# Varying a nanobody against the Enterococcus arginine repressor

The target is the arginine repressor from Enterococcus, and the binder is a 122-residue nanobody. Every structure and outcome described here is computed rather than measured.

Target sequence: MRKAQRHQVIKDLIHQESIHTQEELLGRLKELGVDATQATISRDIRDLKIVKTPDLNGENRFVLFQEMTVPSEEKQAASLNQLIQEHVTKVDTAQFLTILHTLPNNAQLLAAALDEYTLEQKVATLAGFDTIVIITKSVEDAEELAEFFLSRL

Starting design: ELQLVESGGGLVQAGGSLTVSCAASGFTFSVFDIGWSRQAPGKERELVAGIYTGGRTFYADTVKGRFTISRDNAKNTLYLQMNSLKPEDTAMYYCARLRPGRRPNAESIQYWGQGTQVTVSG

Co-folded model of the target and the binder:
């Protein structure tokens, strides 16, 4: 089998399955008719820039480096909750705008955190010294976001 | 692995009371808004109650005044106390983790459990 064809089979396997060890990968390749040695697979892992990352069970699995995901939604949600609680003093709305009042000089820190977090209602943020304006898609979206922020105070 | 396991369902007479509970695991329970949804055969799924991380609650008009949602973050457990039950409350009840940023409603449900059947007779 050509190296390129073997590489594609490896990429497909680690994308579709949680493979934890080189021995496991070799075993799965053999089941698919790919005949390779441990030495060959070790070089393929290096060439493809395959790394390990924790799966949902905390066990390491093979992934392509370029397919590594951002920090988990849970870690991002916890960080955002903490920043809201620590820095937001008041929440207002004006039509499709959600307005966050912050401690002095804290607006840009919180806005940066909001930009890293995906909130579907958010079109853009504008941060001043102690005020963040969140532009949303509708009056209802602005009210939903306001309720979300208020629930964390 | 994320799990939401409902329990406490059963058969109850109209006007009666029942408490269902949900054991959550595999995520930090206190970080997320959580709720109860229900679905009867042939009906659309309805979010009947929600509770934000800070303790604020939401209730659908169909259950307001009769149902009480609560959470115990130390036990990773969500509760729904259902009073003055009606035959219309008959449904499979699901514990649900809600999408951050959205108001509690059926569209905000991210994950849900296997459900617990509540049947109200009479």
């Amino acid at each position: 089998m050509r190296k390129a064809q073997r590489h594609q089979v490896i990429k497909d396997l680690i994308h579709q399955e949680s493979i934890h060890t080189q021995e496991e990968l070799l075993g799965r390749l053999k089941e698919l008719g790919v005949d390779a040695t441990q030495a060959t697979i070790s070089r393929d892992i290096r060439d493809l820039k395959i790394v390990k990352t924790p799966d949902l069970n905390g066990e390491n699995r093979f992934v392509l480096f370029q397919e590594m995901t951002v920090p988990s939604e849970e870690k991002q949600a916890a960080s955002l909750n903490q920043l809201i609680q620590e820095h937001v003093t008041k929440v207002d709305t004006a039509q499709f705008l959600t307005i966050l009042h912050t401690l002095p000089n804290n607006a840009q820190l919180l806005a940066a955190a909001l930009d890293e977090y995906t909130l579907e209602q958010k079109v853009a943020t504008l941060a001043g010294f102690d005020t963040i304006v969140i532009i949303t898609k509708s009056v209802e979206d602005a009210e939903e976001l306001a309720e979300f922020f208020l629930s964390r105070l | 692995e994320l799990q939401l396991v409902e329990s406490g369902g059963g058969l109850v007479q109209a006007g009666g009371s029942l408490t269902v509970s949900c054991a959550a695991s595999g995520f930090t329970f206190s970080v997320f808004d959580i709720g109860w949804s229900r679905q009867a055969p042939g009906k659309e799924r309805e979010l009947v109650a929600g509770i934000y991380t800070g303790g604020r609650t939401f209730y659908a008009d169909t259950v307001k005044g009769r149902f009480t949602i609560s959470r115990d973050n130390a036990k990773n457990t969500l509760y729904l106390q259902m009073n003055s039950l009606k035959p219309e409350d008959t449904a499979m009840y699901y514990c649900a983790r809600l999408r951050p940023g959205r108001r509690p409603n059926a569209e905000s449900i991210q994950y849900w459990g296997q459900g617990t059947q509540v049947t109200v007779s009479g």

Residues are numbered sequentially along each chain, not by an antibody scheme. The nanobody sets its three binding loops against a mostly helical, acidic surface. In CDR1, Thr28 hydrogen-bonds to target Glu74, Val31 and Phe32 lie along the same helix, and Asp33 forms a salt bridge with target Arg152. In CDR2, Tyr52 and Thr53 rest against target Ser151 and Arg152, while Gly54 bonds to that serine backbone to backbone.

In CDR3, Arg97 and Gln110 engage target Glu73, Pro100 leans on target Tyr117 and Phe148, and the Gly101 backbone bonds to target Gln121. The loop's Arg102 pairs with target Glu120 and Glu144, and its Arg103 with target Glu140 and Glu147. Each round alters the running best, initially this design.

Round 1. The CDR3 swap G101H is strongly disfavored by the calculation and is dropped. Glycine's backbone bonds to target Gln121, whereas the histidine variant cannot be placed reliably on the target. The loop probably needs glycine's small size or flexibility here.

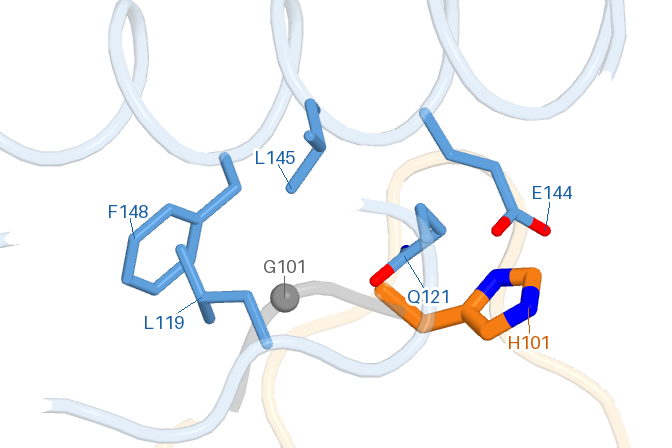
G101H laid onto the earlier pose near target Gln121, Glu144 and Phe148, with the old side chain gray, the new one orange and target residues blue. Dashes in these pictures mark polar contacts in a single prediction; only those that persist from model to model count as bonds in the text.

Round 2. With D33Q in CDR1 and Y52H in CDR2, the design ranks far lower, so the start stands. No trustworthy arrangement of the complex emerges. Glutamine lacks the charge that pairs with target Arg152, and histidine offers target Ser151 a smaller ring; either could be responsible.

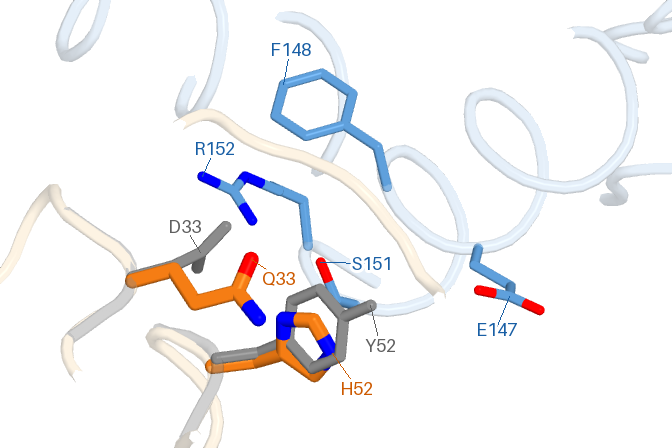
D33Q and Y52H overlaid on the earlier pose, beside target Phe148, Ser151 and Arg152.

Round 3. R56K in CDR2 scores level with the running best and is not kept. Arginine only grazes target Glu147, Leu150 and Ser151, and lysine finds no lasting partner. The binder shifts and loses its Gly54 backbone bond at no evident cost.

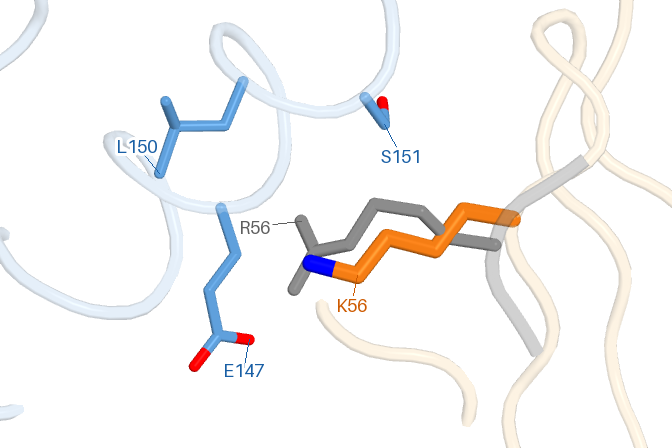
R56K with target Glu147, Leu150 and Ser151.

Round 4. Pairing F27N in CDR1 with R102K in CDR3 leaves the ranking about unchanged, and neither is retained. Position 27 goes from brushing target Glu74 to a backbone hydrogen bond with it. Lysine preserves the salt bridges to target Glu120 and Glu144, as its charge would suggest. Other changes may cancel out: binder Arg99 gains a bridge to target Glu120, for example, while binder Thr28 loses a hydrogen bond.

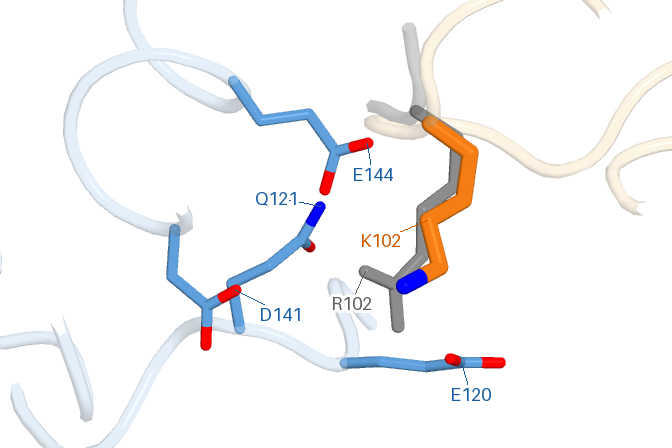
R102K among target Glu120, Gln121, Asp141 and Glu144.

Round 5. T53V in CDR2 and N105R in CDR3 give a better predicted binder, which becomes the running best. Valine rests against target Arg152 as threonine does, but with a methyl replacing the hydroxyl. Where asparagine hardly reaches target Glu144, arginine forms salt bridges with it and Glu140. Either the more hydrophobic contact or the added charge could help.

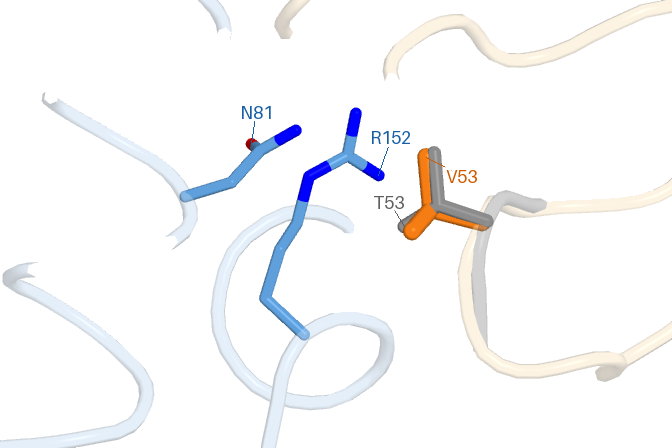
T53V near target Asn81 and Arg152, with the old binder laid onto the new pose.

Round 6. The CDR3 swaps R102F and R105S make little difference to the ranking and are set aside. Phenylalanine trades a salt bridge with target Glu120 for packing against Glu120 and Gln121, and serine gives up the bridges to target Glu140 and Glu144. Binder Arg103 moves a salt bridge from target Glu140 to Glu144, which may compensate.

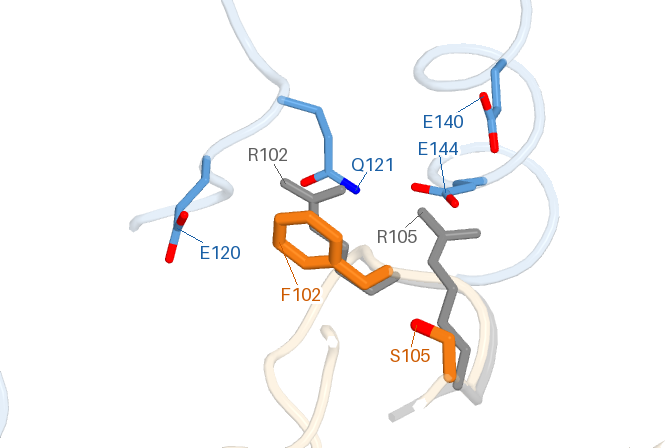
R102F and R105S with target Glu120, Gln121, Glu140 and Glu144.

Round 7. R102F returns with Q110D, also in CDR3, and the pair scores below the running best, which stays. Phenylalanine sits as in round 6, while aspartate loses glutamine's hydrogen bond to target Glu73. Suspicion falls on placing an acid near an acid, although neither swap is tested alone.

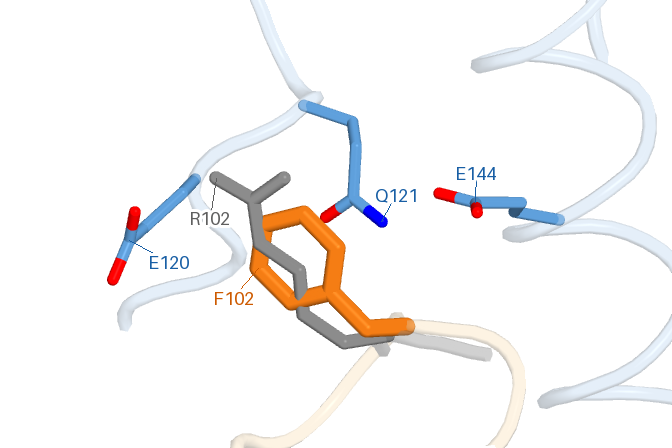
R102F beside target Glu120, Gln121 and Glu144.

Round 8. L98F and Q110E, both in CDR3, make a poorer predicted binder and are discarded. Neither residue at position 98 holds a target contact. Glutamate loses the bond to target Glu73, and binder Pro100 leaves target Phe148. The result again suggests that negative charge is unwelcome at position 110.

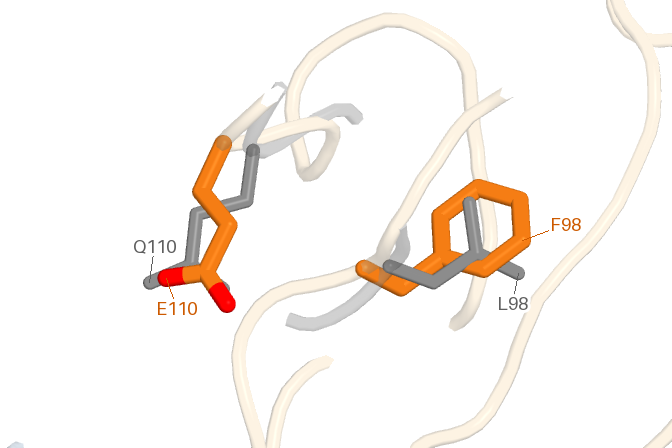
L98F and Q110E, with the old binder laid onto the new pose and no target residue near enough to draw.

Round 9. The calculation disfavors V53T with R56Y in CDR2, so the running best holds. Threonine still lies against target Arg152, and tyrosine takes over arginine's current contact with target Ser151. These contacts do not explain the drop, though a preference for valine at position 53 would also fit round 5.

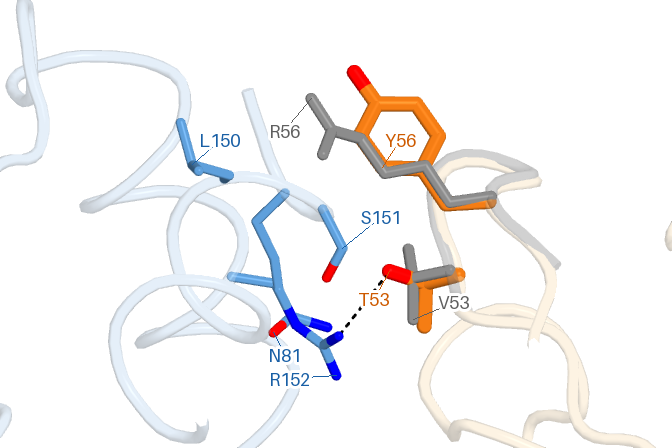
V53T and R56Y with target Asn81, Leu150, Ser151 and Arg152.

Round 10. A variant carrying Q110T and Y111W in CDR3 roughly ties with the running best and is not adopted. Threonine loses the bond to target Glu73, and position 111 has no stable partner with either ring. That bond thus looks dispensable, which points toward charge as the trouble in rounds 7 and 8.

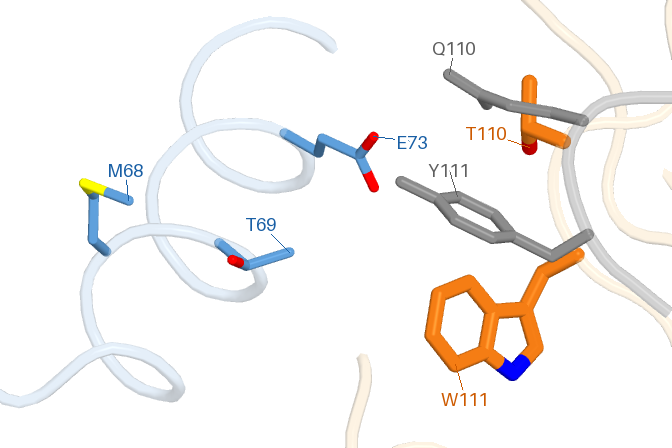
Q110T and Y111W near target Met68, Thr69 and Glu73.

Round 11. L98F combined with Y111L in CDR3 ranks higher, and both swaps are carried forward. Neither position engages the target consistently, before or after. Elsewhere, binder Val31 gains contact with target Glu74 and Ala77, and binder Val53 with target Asn81, while binder Pro100 and Gln110 let go of target Phe148 and Glu73, respectively. The benefit may be indirect, through how the loops settle.

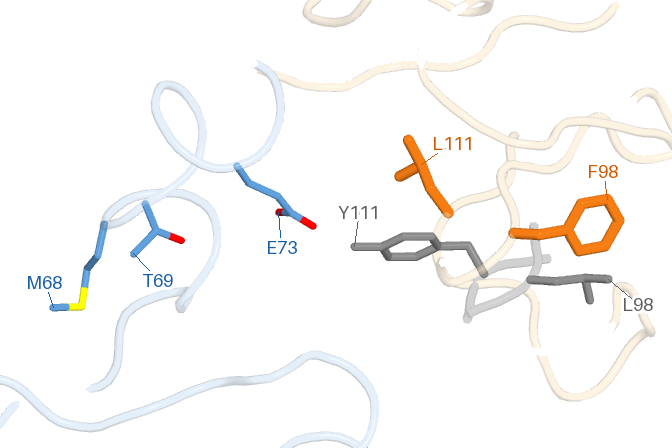
L98F and Y111L with target Met68, Thr69 and Glu73.

Round 12. D33E in CDR1 and Y52N in CDR2 score far below the running best and are rejected. The prediction finds no dependable placement to compare with the old contacts at target Arg152 and Ser151. Since glutamate keeps the charge, charge alone seems insufficient: aspartate's length, tyrosine's ring or both may matter.

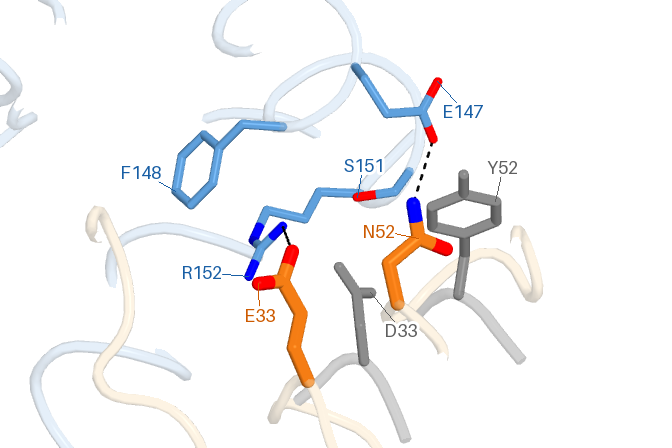
D33E and Y52N beside target Glu147, Phe148, Ser151 and Arg152.

Round 13. R103H in CDR3 yields a much poorer predicted binder, so arginine stays. Histidine still touches target Glu144 but loses the backbone hydrogen bond there and the salt bridge to target Glu147. The binder shifts, separating its Pro100 and Gly101 from target Tyr117 and Gln121. A long, positive side chain appears to anchor this loop in a way that short, mostly neutral histidine cannot.

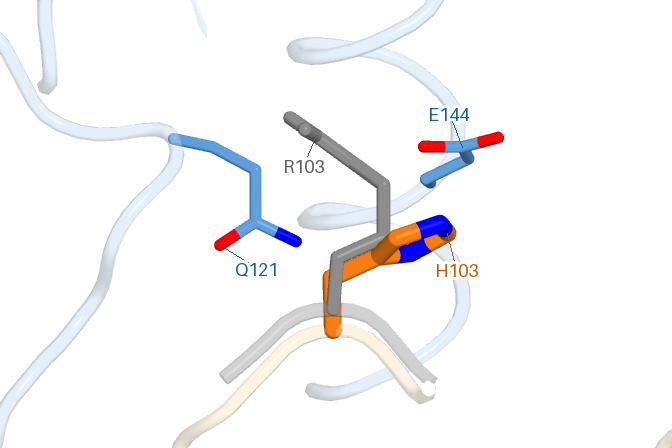
R103H near target Gln121 and Glu144, with the old binder laid onto the new pose.

Round 14. Together, V31W in CDR1 and R102K in CDR3 rank far lower and are dropped. Tryptophan keeps most of valine's contacts but misses target Ala77. Lysine retains the bridge to target Glu120 and touches Thr118, but loses target Gln121, Asp141 and Glu144. The binder moves, again breaking its Gly101 backbone bond. Because lysine is tolerated in round 4, tryptophan's bulk against the helix is the likelier cause.

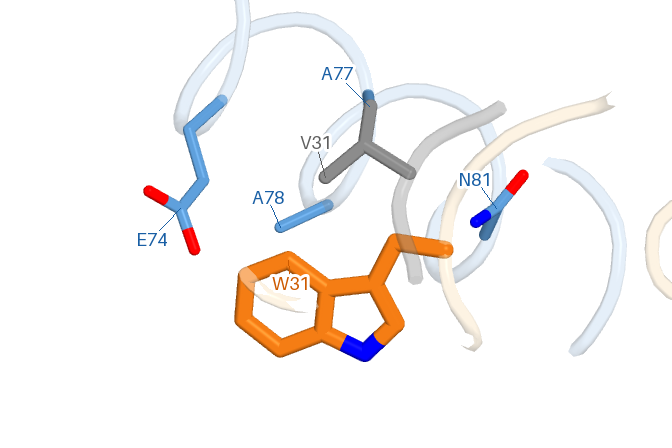
V31W with target Glu74, Ala77, Ala78 and Asn81.

Round 15. F58L in CDR2 is favored by the calculation and joins the running best. Neither side chain has a persistent target contact, but the pose adjusts and binder Phe32 now also meets target Glu73. The gain belongs to this swap, though the contacts leave its mechanism unclear.

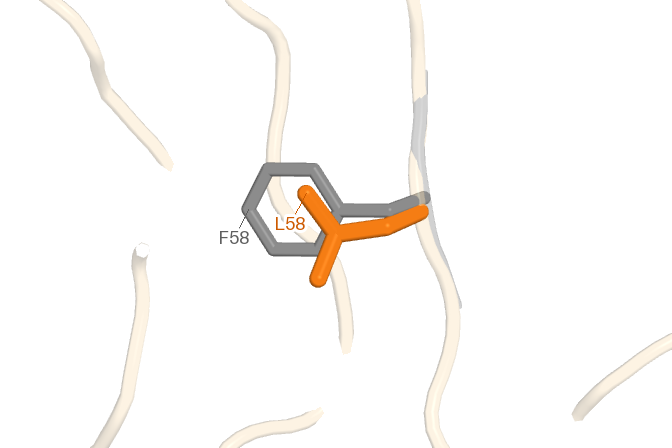
F58L, with the old binder laid onto the new pose and no target residue within drawing range.

Round 16. R105D and L111V in CDR3 rank about even with the running best, which is retained. Aspartate replaces a salt bridge to target Glu144 with a nearby like charge, and position 111 remains without a steady partner. Tolerance of this reversal suggests that the bridge adds little, and hints that valine matters more in round 5.

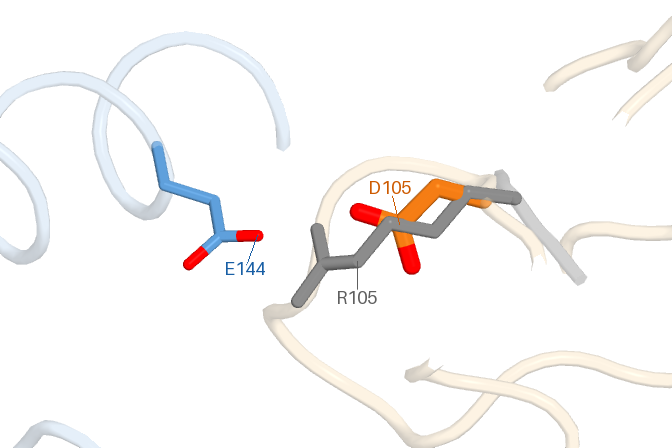
R105D beside target Glu144.

The best design overall carries T53V, F58L, L98F, N105R and Y111L. It ranks far higher than the start, and its interface is predicted with confidence.

Final design: ELQLVESGGGLVQAGGSLTVSCAASGFTFSVFDIGWSRQAPGKERELVAGIYVGGRTLYADTVKGRFTISRDNAKNTLYLQMNSLKPEDTAMYYCARFRPGRRPRAESIQLWGQGTQVTVSG

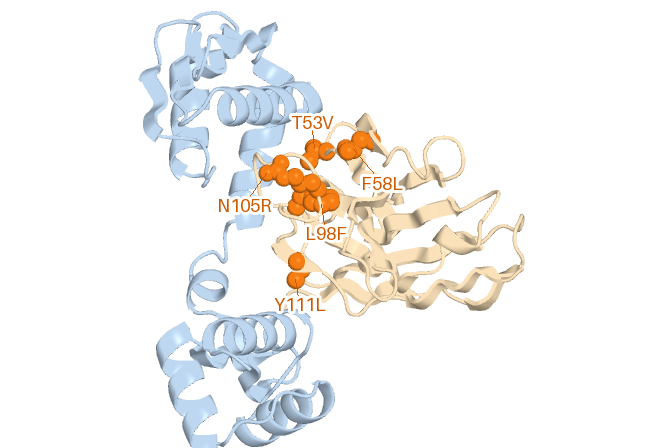
The final complex, with the target pale blue, the binder pale orange and side chains that differ from the start as orange spheres.

Against this target, the predictions favor a CDR3 with glycine at 101, bonding to target Gln121, and arginine at 103, reaching target Glu144 and Glu147. Around target Ser151 and Arg152, they favor keeping binder Asp33 and Tyr52 together, probably with valine at 53. Along the target helix from Glu73 to Asn81, the favored design presents compact Val31 beside Phe32. Binder Leu58, and Phe98 with Leu111, are preferred despite lacking steady contacts, while positions 102 and 105 can be more forgiving than their salt bridges imply. The predictions argue against histidine at binder positions 101 and 103 and, less certainly because those swaps come in pairs, against a bulky residue at 31 or an acid at 110.